Researcher: The target is leucine-rich repeat-containing protein 51 from Percomorphaceae, possibly just one domain of it.

Target sequence: MDIYGPPVDLSFRSLNQVSDTLAVKPRNRQRYTKTNSAGKYVSCSMILNNNNLKNLIGLQDILSHFLVQPLKLMWLDVSFNQLKNIDPFLSELFELRVLYLHGNAIERMTDVDSLRELQHLRTITLHGNDIESKKGYRRYVVSTLPQLKMLDFSAVTRDERVMADVWFHPKNQQKRKLYTKPNTNEIV

Starting minibinder: MKVIAQVPKDDMKEFKELAKKYEMTYEVEEEDEYDVLLKIDVPYVKEAFRRFHENKWLWVIDD

The two are predicted to dock like this:
């Protein structure tokens, strides 16, 4: 089970930008010291919650600095920061399964669009951001992310998934066959 | 909801109390020197996962 690895814990460090992590040693808790010969952590998880991050510029660099396999990241917690956007680089973390973004300042629903590429993403949190107050917020996120099983610690229901398939396709042909595969693109 | 969670051995007392409180059933799949890997059925998703977040317990949906 150590393949999930202990998280690289950079939480509660008053970081103002992602590169500030390079001057900080992750909380080891003495039981989370597994590293390779280069001092990189054998872990697929990183925790950056409760800092002052306004963006994730430089995240790729710090993932490469701390992790043996940075693109194998499965778990990322950036909750309780000051993020205004969902960084497009996150769409390159193809193994990502859990993404915590709650308690930030994200407001645009279209920021979610790039996360569609994350085929393994099952769980996302966005509550406590301005995006949550937008009309149709939950429907937009569920329809945009067909792979998602949980939003804001609330399971995506079968009814929600069925309705999302209908709304994602303008011609609405899949409405006639409940429980069918995702709709085709009829715009062309 | 079924999940696979990694819980530190030092936290297993708290996990068992939460499992009773939120009616979670679980099986130990594996353990090493520091951690226990648990297969968990979580009926009260919102309540339980808030506590998982507070404890920094890693988990993934078992699909």
């Amino acid at each position: 089970m150590d393949i999930y690895g202990p998280p690289v814990d950079l939480s509660f460090r008053s970081l103002n930008q992602v590169s500030d992590t390079l001057a900080v040693k992750p909380r080891n808790r003495q039981r989370y010291t597994k590293t390779n010969s280069a001092g990189k952590y054998v872990s697929c998880s990183m925790i950056l919650n409760n800092n002052n991050l306004k963006n994730l510029i430089g995240l790729q660099d710090i993932l490469s600095h701390f992790l043996v396999q940075p693109l194998k990241l499965m778990w990322l917690d950036v909750s309780f920061n000051q993020l205004k956007n969902i960084d497009p680089f996150l769409s390159e973390l193809f193994e990502l399964r859990v993404l915590y973004l709650h308690g930030n300042a994200i407001e645009r629903m279209t920021d979610v669009d790039s996360l569609r590429e994350l085929q393994h993403l099952r769980t996302i949190t966005l509550h406590g951001n301005d995006i949550e107050s937008k009309k149709g917020y939950r429907r937009y996120v569920v329809s945009t992310l067909p792979q998602l099983k949980m939003l804001d610690f609330s399971a995506v229901t079968r009814d929600e998934r069925v309705m999302a398939d209908v709304w994602f396709h303008p011609k609405n042909q899949q409405k006639r066959k409940l429980y069918t595969k995702p709709n085709t693109n009829e715009i062309v | 909801m079924k999940v696979i969670a990694q819980v530190p051995k030092d936290d297993m007392k708290e996990f068992k109390e939460l499992a009773k409180k939120y009616e979670m059933t679980y099986e130990v799949e594996e353990e090493d020197e520091y951690d226990v890997l648990l297969k968990i059925d979580v009926p009260y998703v919102k309540e339980a996962f808030r506590r998982f977040h507070e404890n920094k317990w890693l988990w993934v949906i078992d699909d």

Modeller: Every structure and binding outcome here is computed, not measured.

Researcher: How would the binder mutation D32→G change the interaction with the target?

Modeller: It is predicted to strengthen it. D32, in a loop, sits near the target's D2, while glycine makes no lasting contact, so removing repulsion between acids probably helps. The binder's N55 also gains a backbone hydrogen bond to target R29. This candidate becomes the reference.

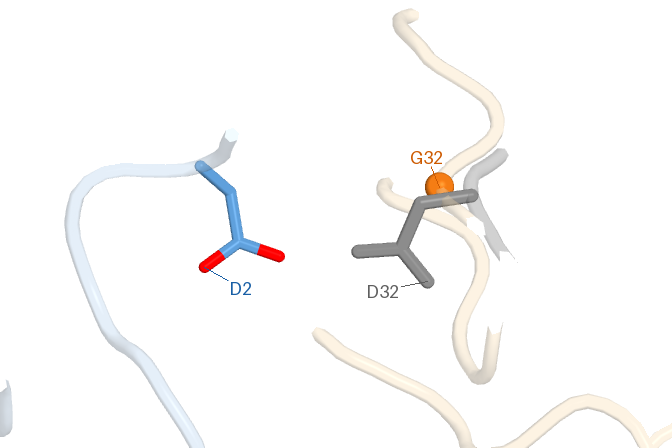
D32→G near target D2, with the old side chain gray, the new residue orange and the target blue. Here and below, any dashes link polar atoms that lie close in one sampled model; the description keeps to bonds found in a majority of the models.

Researcher: Do D10→P and H53→M give better affinity than the reference has?

Modeller: No, far poorer predicted affinity. In the first helix, D10 rests against target Q30; in the second, H53 hydrogen-bonds to target D77 and lies against Y100, H102 and F153. The candidate has no reliable docked position. Proline can disrupt a helix and methionine cannot donate that hydrogen bond, so either could be responsible.

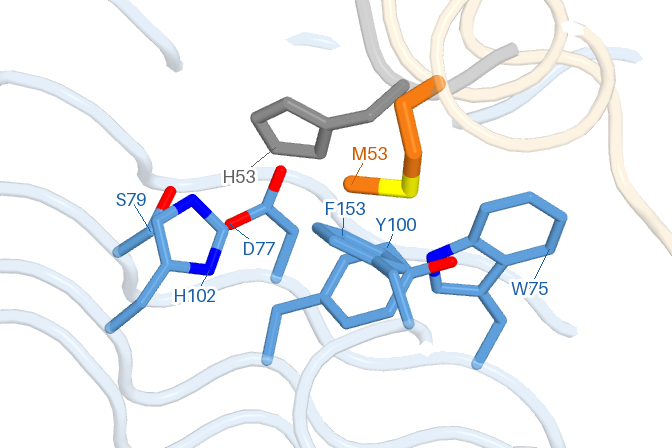
H53→M beside target D77, Y100, H102 and F153.

Researcher: Is D11→P with L58→I worth it?

Modeller: Probably not; binding is predicted to fall sharply, with no convincing placement. Helical D11 forms a salt bridge with target R29, which proline cannot do. L58, on the last strand, nestles against target P7, S45 and W75, where isoleucine's different branching may fit poorly.

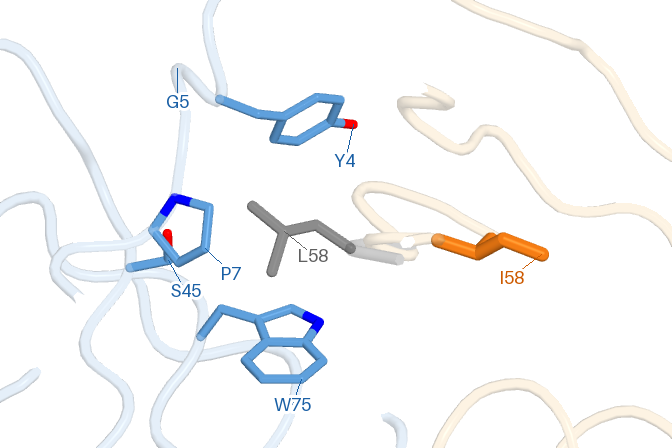
L58→I, laid onto the reference pose, near target P7, S45 and W75.

Researcher: How would Q6→E with F49→I change the interaction?

Modeller: It is expected to weaken it greatly. On the first strand, Q6 hydrogen-bonds to the backbone of target G5. Glutamate bonds to the I3 and Y4 backbone instead, but brings negative charge near D2, a plausible cost. In the second helix, isoleucine keeps F49's contacts with target M150 and F153. The binder's H53 and N55 lose their hydrogen bonds to D77 and R29.

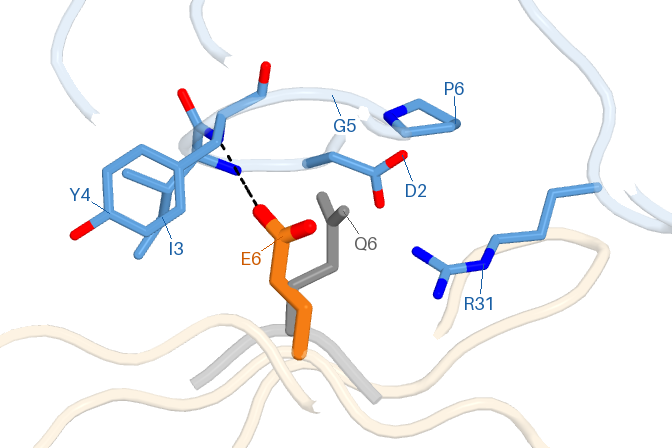
Q6→E beside target D2, I3, Y4 and G5.

Researcher: Do Q6→R and F49→H improve affinity over the reference?

Modeller: No, predicted affinity is poorer, and the binder docks differently. Arginine loses the bond to target G5 and lies near the similarly positive R29. Histidine, more polar than phenylalanine, no longer holds onto target M150 and F153. Either could drive the shift.

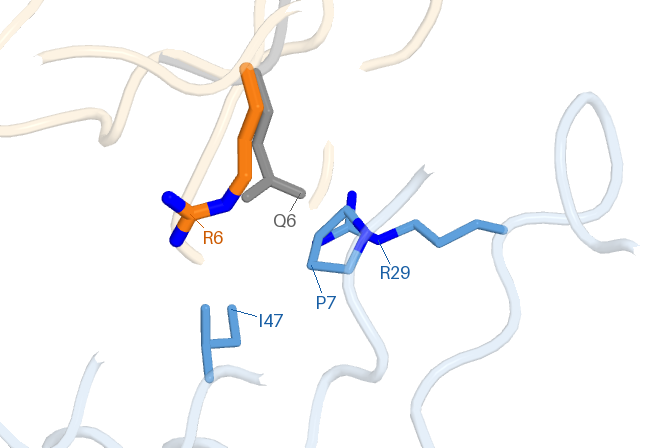
Q6→R near target P7, R29 and I47, with the old binder laid onto the new pose.

Researcher: What about R50→V with N55→G, both in the second helix?

Modeller: Probably not worthwhile; a drop in binding is predicted. Valine leans on target F153 as arginine does, but position 55 goes from a backbone hydrogen bond with target R29 to merely grazing it. Both new residues are also poorer helix formers, which may contribute.

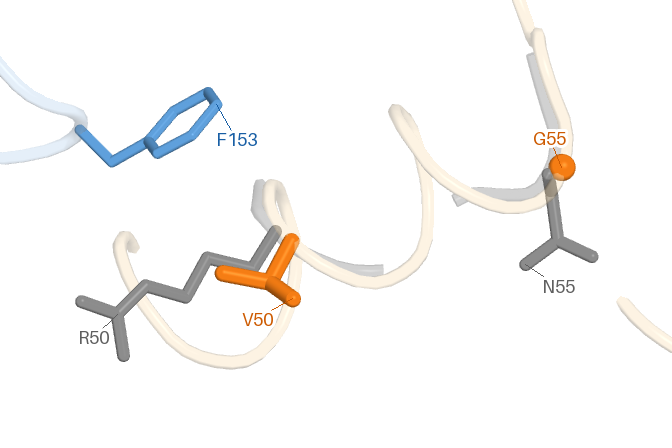
R50→V and N55→G, with target F153.

Researcher: How would H53→W with W59→Y change the interaction?

Modeller: It is predicted to strengthen it greatly. W53 keeps the hydrogen bond to target D77 and the contacts with Y100, H102 and F153, and also reaches F80. A larger ring that still donates a hydrogen bond seems to suit this aromatic patch.

On the last strand, Y59 retains tryptophan's hydrogen bonds to target W75 and Y100 and its contact with M150. It adds packing against W75 and V98, and now hydrogen-bonds to T123. The binder's D10 gains a salt bridge with R31, while its K56 loses bonds to D9 and S11. The mutations cannot be credited separately, and both enter the reference.

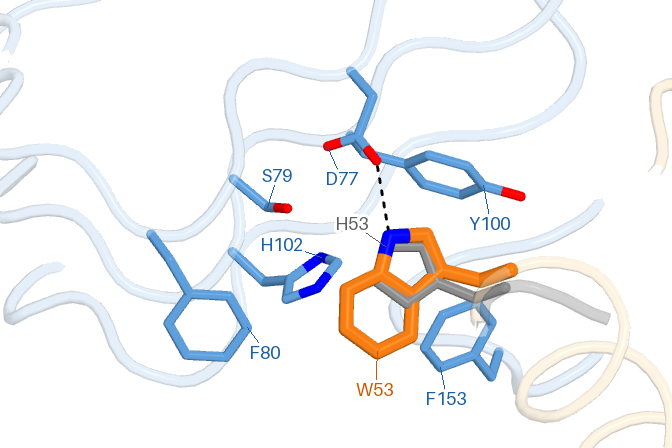
H53→W among target D77, F80, Y100, H102 and F153.

Researcher: Does R50→A give better affinity than this reference?

Modeller: No, predicted affinity is about equal. Alanine still touches target F153, suggesting that arginine's length and charge add little, and the binder's D10 loses its bridge to R31 at no evident cost. The reference keeps R50.

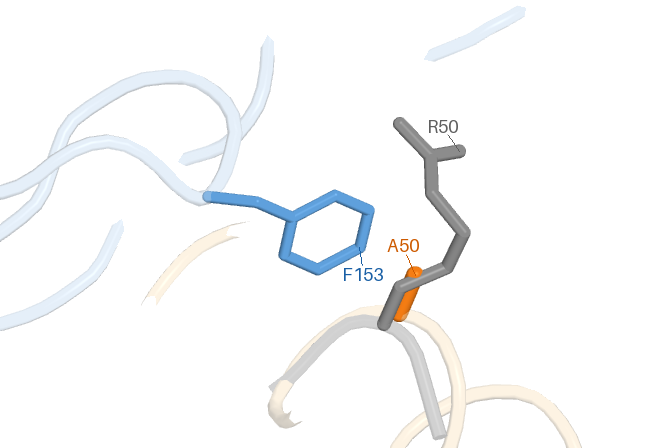
R50→A beside target F153.

Researcher: Is M1→Q worth making in the binder?

Modeller: Probably not; a large loss of binding is predicted. M1 starts the first strand and lies against target M150 and A155. Glutamine is similar in length but polar, and fails to settle there. The binder's R50 also lets go of F153, and its Y59 of V98 and M150, so methionine seems to support a wider hydrophobic cluster.

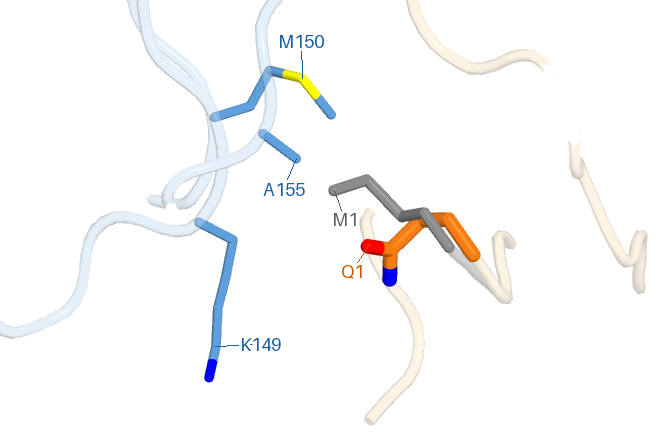
M1→Q near target K149, M150 and A155.

Researcher: How would F49→Y with I61→L change the interaction?

Modeller: It is expected to weaken it severely, leaving no dependable binding arrangement. F49 contacts target M150, and I61, on the last strand, rests against target R122 and K149. An added hydroxyl or altered branching might spoil a close fit, but the contacts cannot say which.

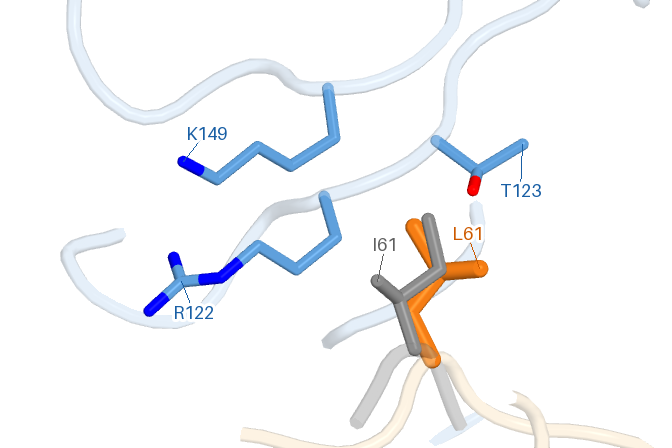
I61→L near target R122, T123 and K149.

Researcher: Does M1→Q combined with L37→P beat the reference on affinity?

Modeller: No, it is far poorer in the prediction. Glutamine gives up target M150 and A155 and only brushes K149. Proline loses L37's contacts with the target's M1 and Y4, and may distort the third strand. M1→Q alone already causes a large loss, so proline's share is unclear.

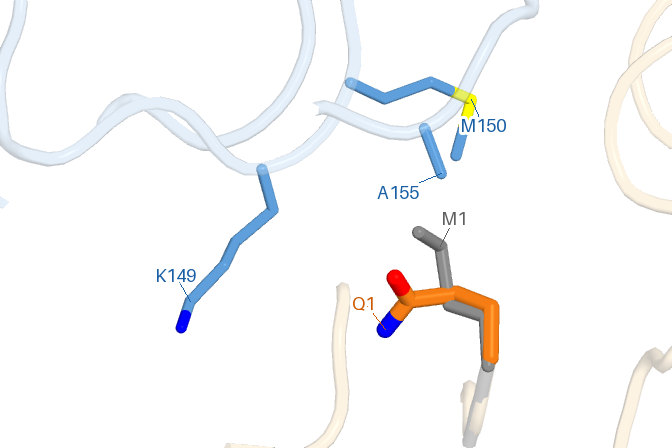
M1→Q, from the candidate with L37→P, near target K149, M150 and A155.

Researcher: Would K46→R with F49→M be worth it?

Modeller: Probably, yes. A gain in binding is predicted, though the contacts don't explain it. In the second helix, R46 keeps lysine's packing and backbone hydrogen bond with target F153, and M49 meets target M150 as phenylalanine does. The binder even loses its D10 bridge to R31 and its Y59 bond to Y100. Both mutations join the reference.

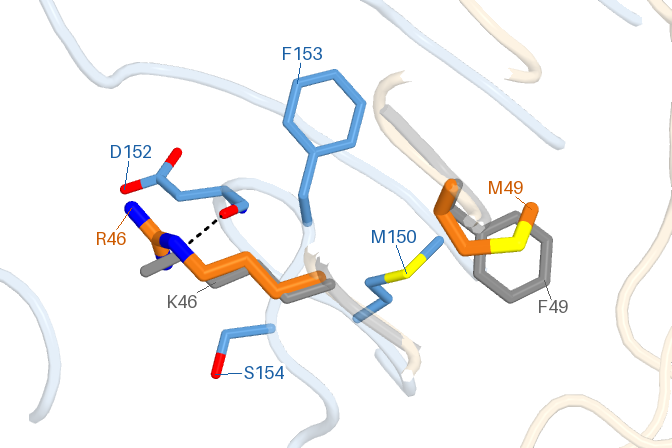
K46→R and F49→M beside target M150 and F153.

Researcher: How would K56→Q with V60→D change the interaction?

Modeller: It is predicted to weaken it. K56, in a loop, touches target D9 and I47 and hydrogen-bonds to N49; glutamine keeps only I47. On the last strand, V60 trades packing against target W75 and R97 for aspartate's salt bridge with R97. The binder's Y59 shifts from V98 and T123 toward W75 and Y100. The new bonds apparently don't repay the losses.

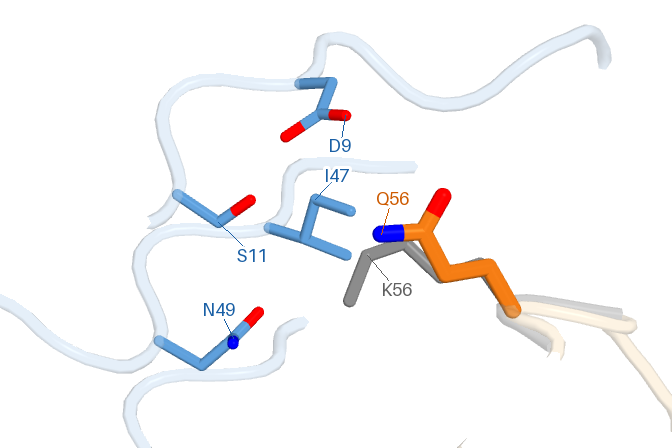
K56→Q near target D9, I47 and N49.

Researcher: Do L58→Y and I61→K give better affinity than the reference?

Modeller: No, much poorer computed affinity, and no trustworthy complex. Tyrosine may be too bulky for leucine's place against target P7, S45 and W75. Lysine replaces a nonpolar contact with positive charge where target R122 and K149 could repel it.

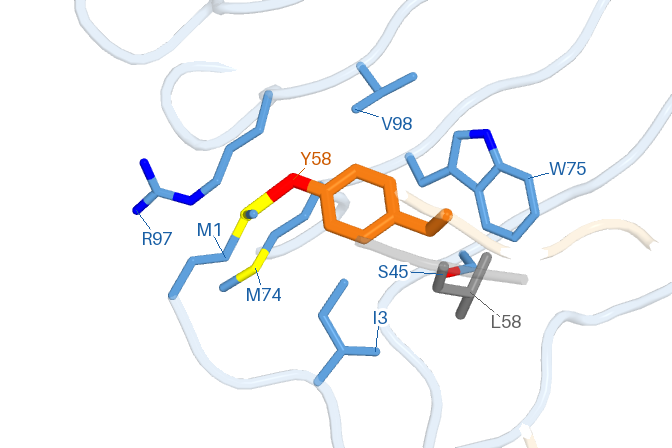
L58→Y near target S45, M74 and W75.

Researcher: Is E30→S with L58→P worth trying?

Modeller: Probably not; binding is predicted to fall. E30, on the second strand, only skims target I3, and serine loses that contact. P58 still meets target P7, S45 and W75, but the binder's Y59 loses its backbone bond to W75, and its Q6 the bond to Y4. Proline may bend the last strand out of line.

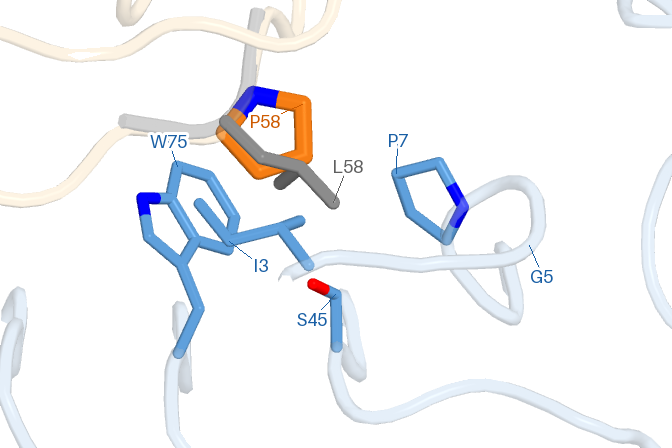
L58→P against target P7, S45 and W75.

Researcher: How would L37→P with V45→A change the interaction?

Modeller: It is predicted to weaken it substantially. Proline loses L37's faint contact with target I3 and Y4. In the second helix, valine sits against target A155, which the smaller alanine hardly reaches. The binder's M1 also leaves A155, and its Q6 loses the bonds to Y4 and G5, despite new contacts elsewhere. A distorted sheet or looser packing could explain it.

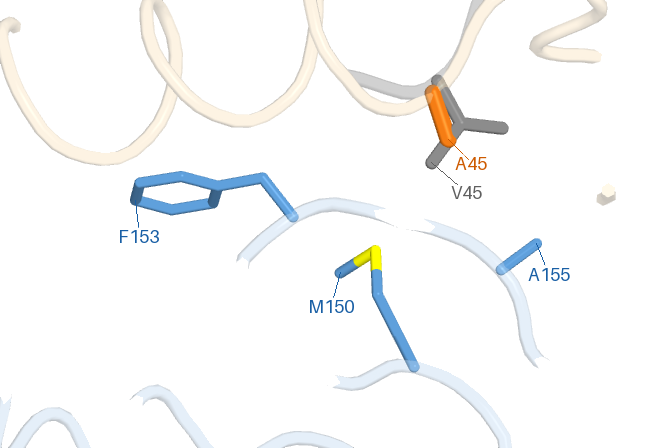
V45→A near target M150, F153 and A155.

Researcher: Do D11→N and W53→E give better affinity than the reference?

Modeller: No, far poorer predicted affinity. Neither residue at position 11 holds a contact here. E53 still touches target Y100, H102 and F153, but loses F80 and puts a negative charge beside D77 in place of a hydrogen bond. That is the likelier cause, though it isn't isolated. The binder's Y59 also loses its backbone bond to W75.

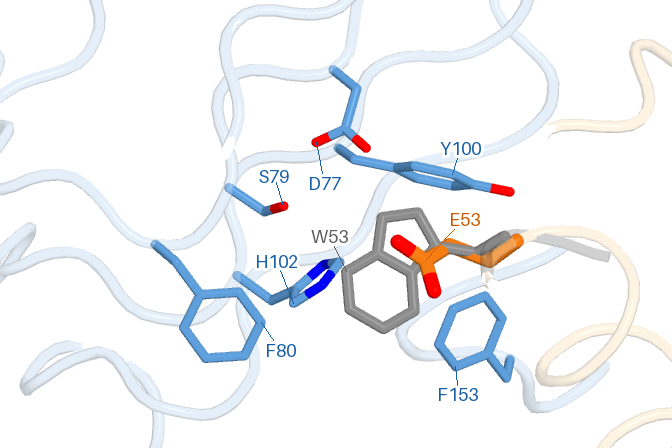
W53→E beside target D77, F80, Y100, H102 and F153.

Researcher: Which design comes out best, and what does this target want?

Modeller: The best carries D32→G, K46→R, F49→M, H53→W and W59→Y. It has a confidently modelled interface and is predicted to bind far better than the start.

Final sequence: MKVIAQVPKDDMKEFKELAKKYEMTYEVEEEGEYDVLLKIDVPYVREAMRRFWENKWLYVIDD

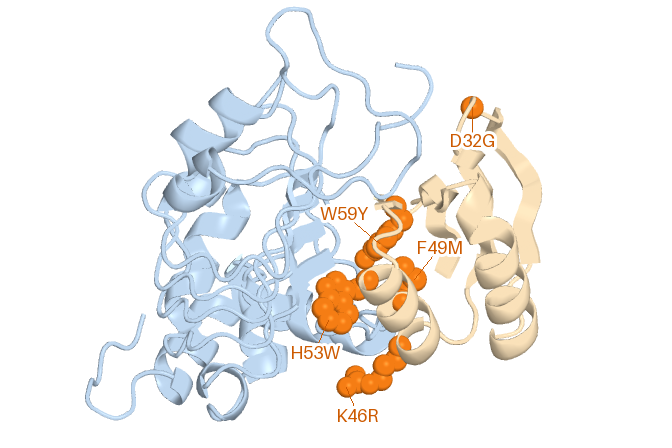
The final complex, with the target pale blue, the binder pale orange and side chains that differ from the start as orange spheres.

The predictions favor nonpolar binder residues against target M150 and A155: M1 most clearly, along with V45 and M49. At binder position 53, they favor a large aromatic that hydrogen-bonds to target D77 and covers F80, Y100, H102 and F153. Beside F153, the best design has R46, while position 50 tolerates alanine.

On the binder's last strand, they favor Y59 bonding to target W75 and T123, flanked by hydrophobic L58, V60 and I61, with D63 pairing with target R122. They also favor keeping the binder's neutral Q6 against the target's Y4 and G5 backbone, and its K56 beside target D9 and N49.

They disfavor polar glutamine at binder position 1, acids near target D2 or D77, added positive charge near target R29, R122 or K149, and proline in the binder's helices or strands. Most of these preferences come from paired mutations, so they are less certain than the results for positions 1, 32 and 50.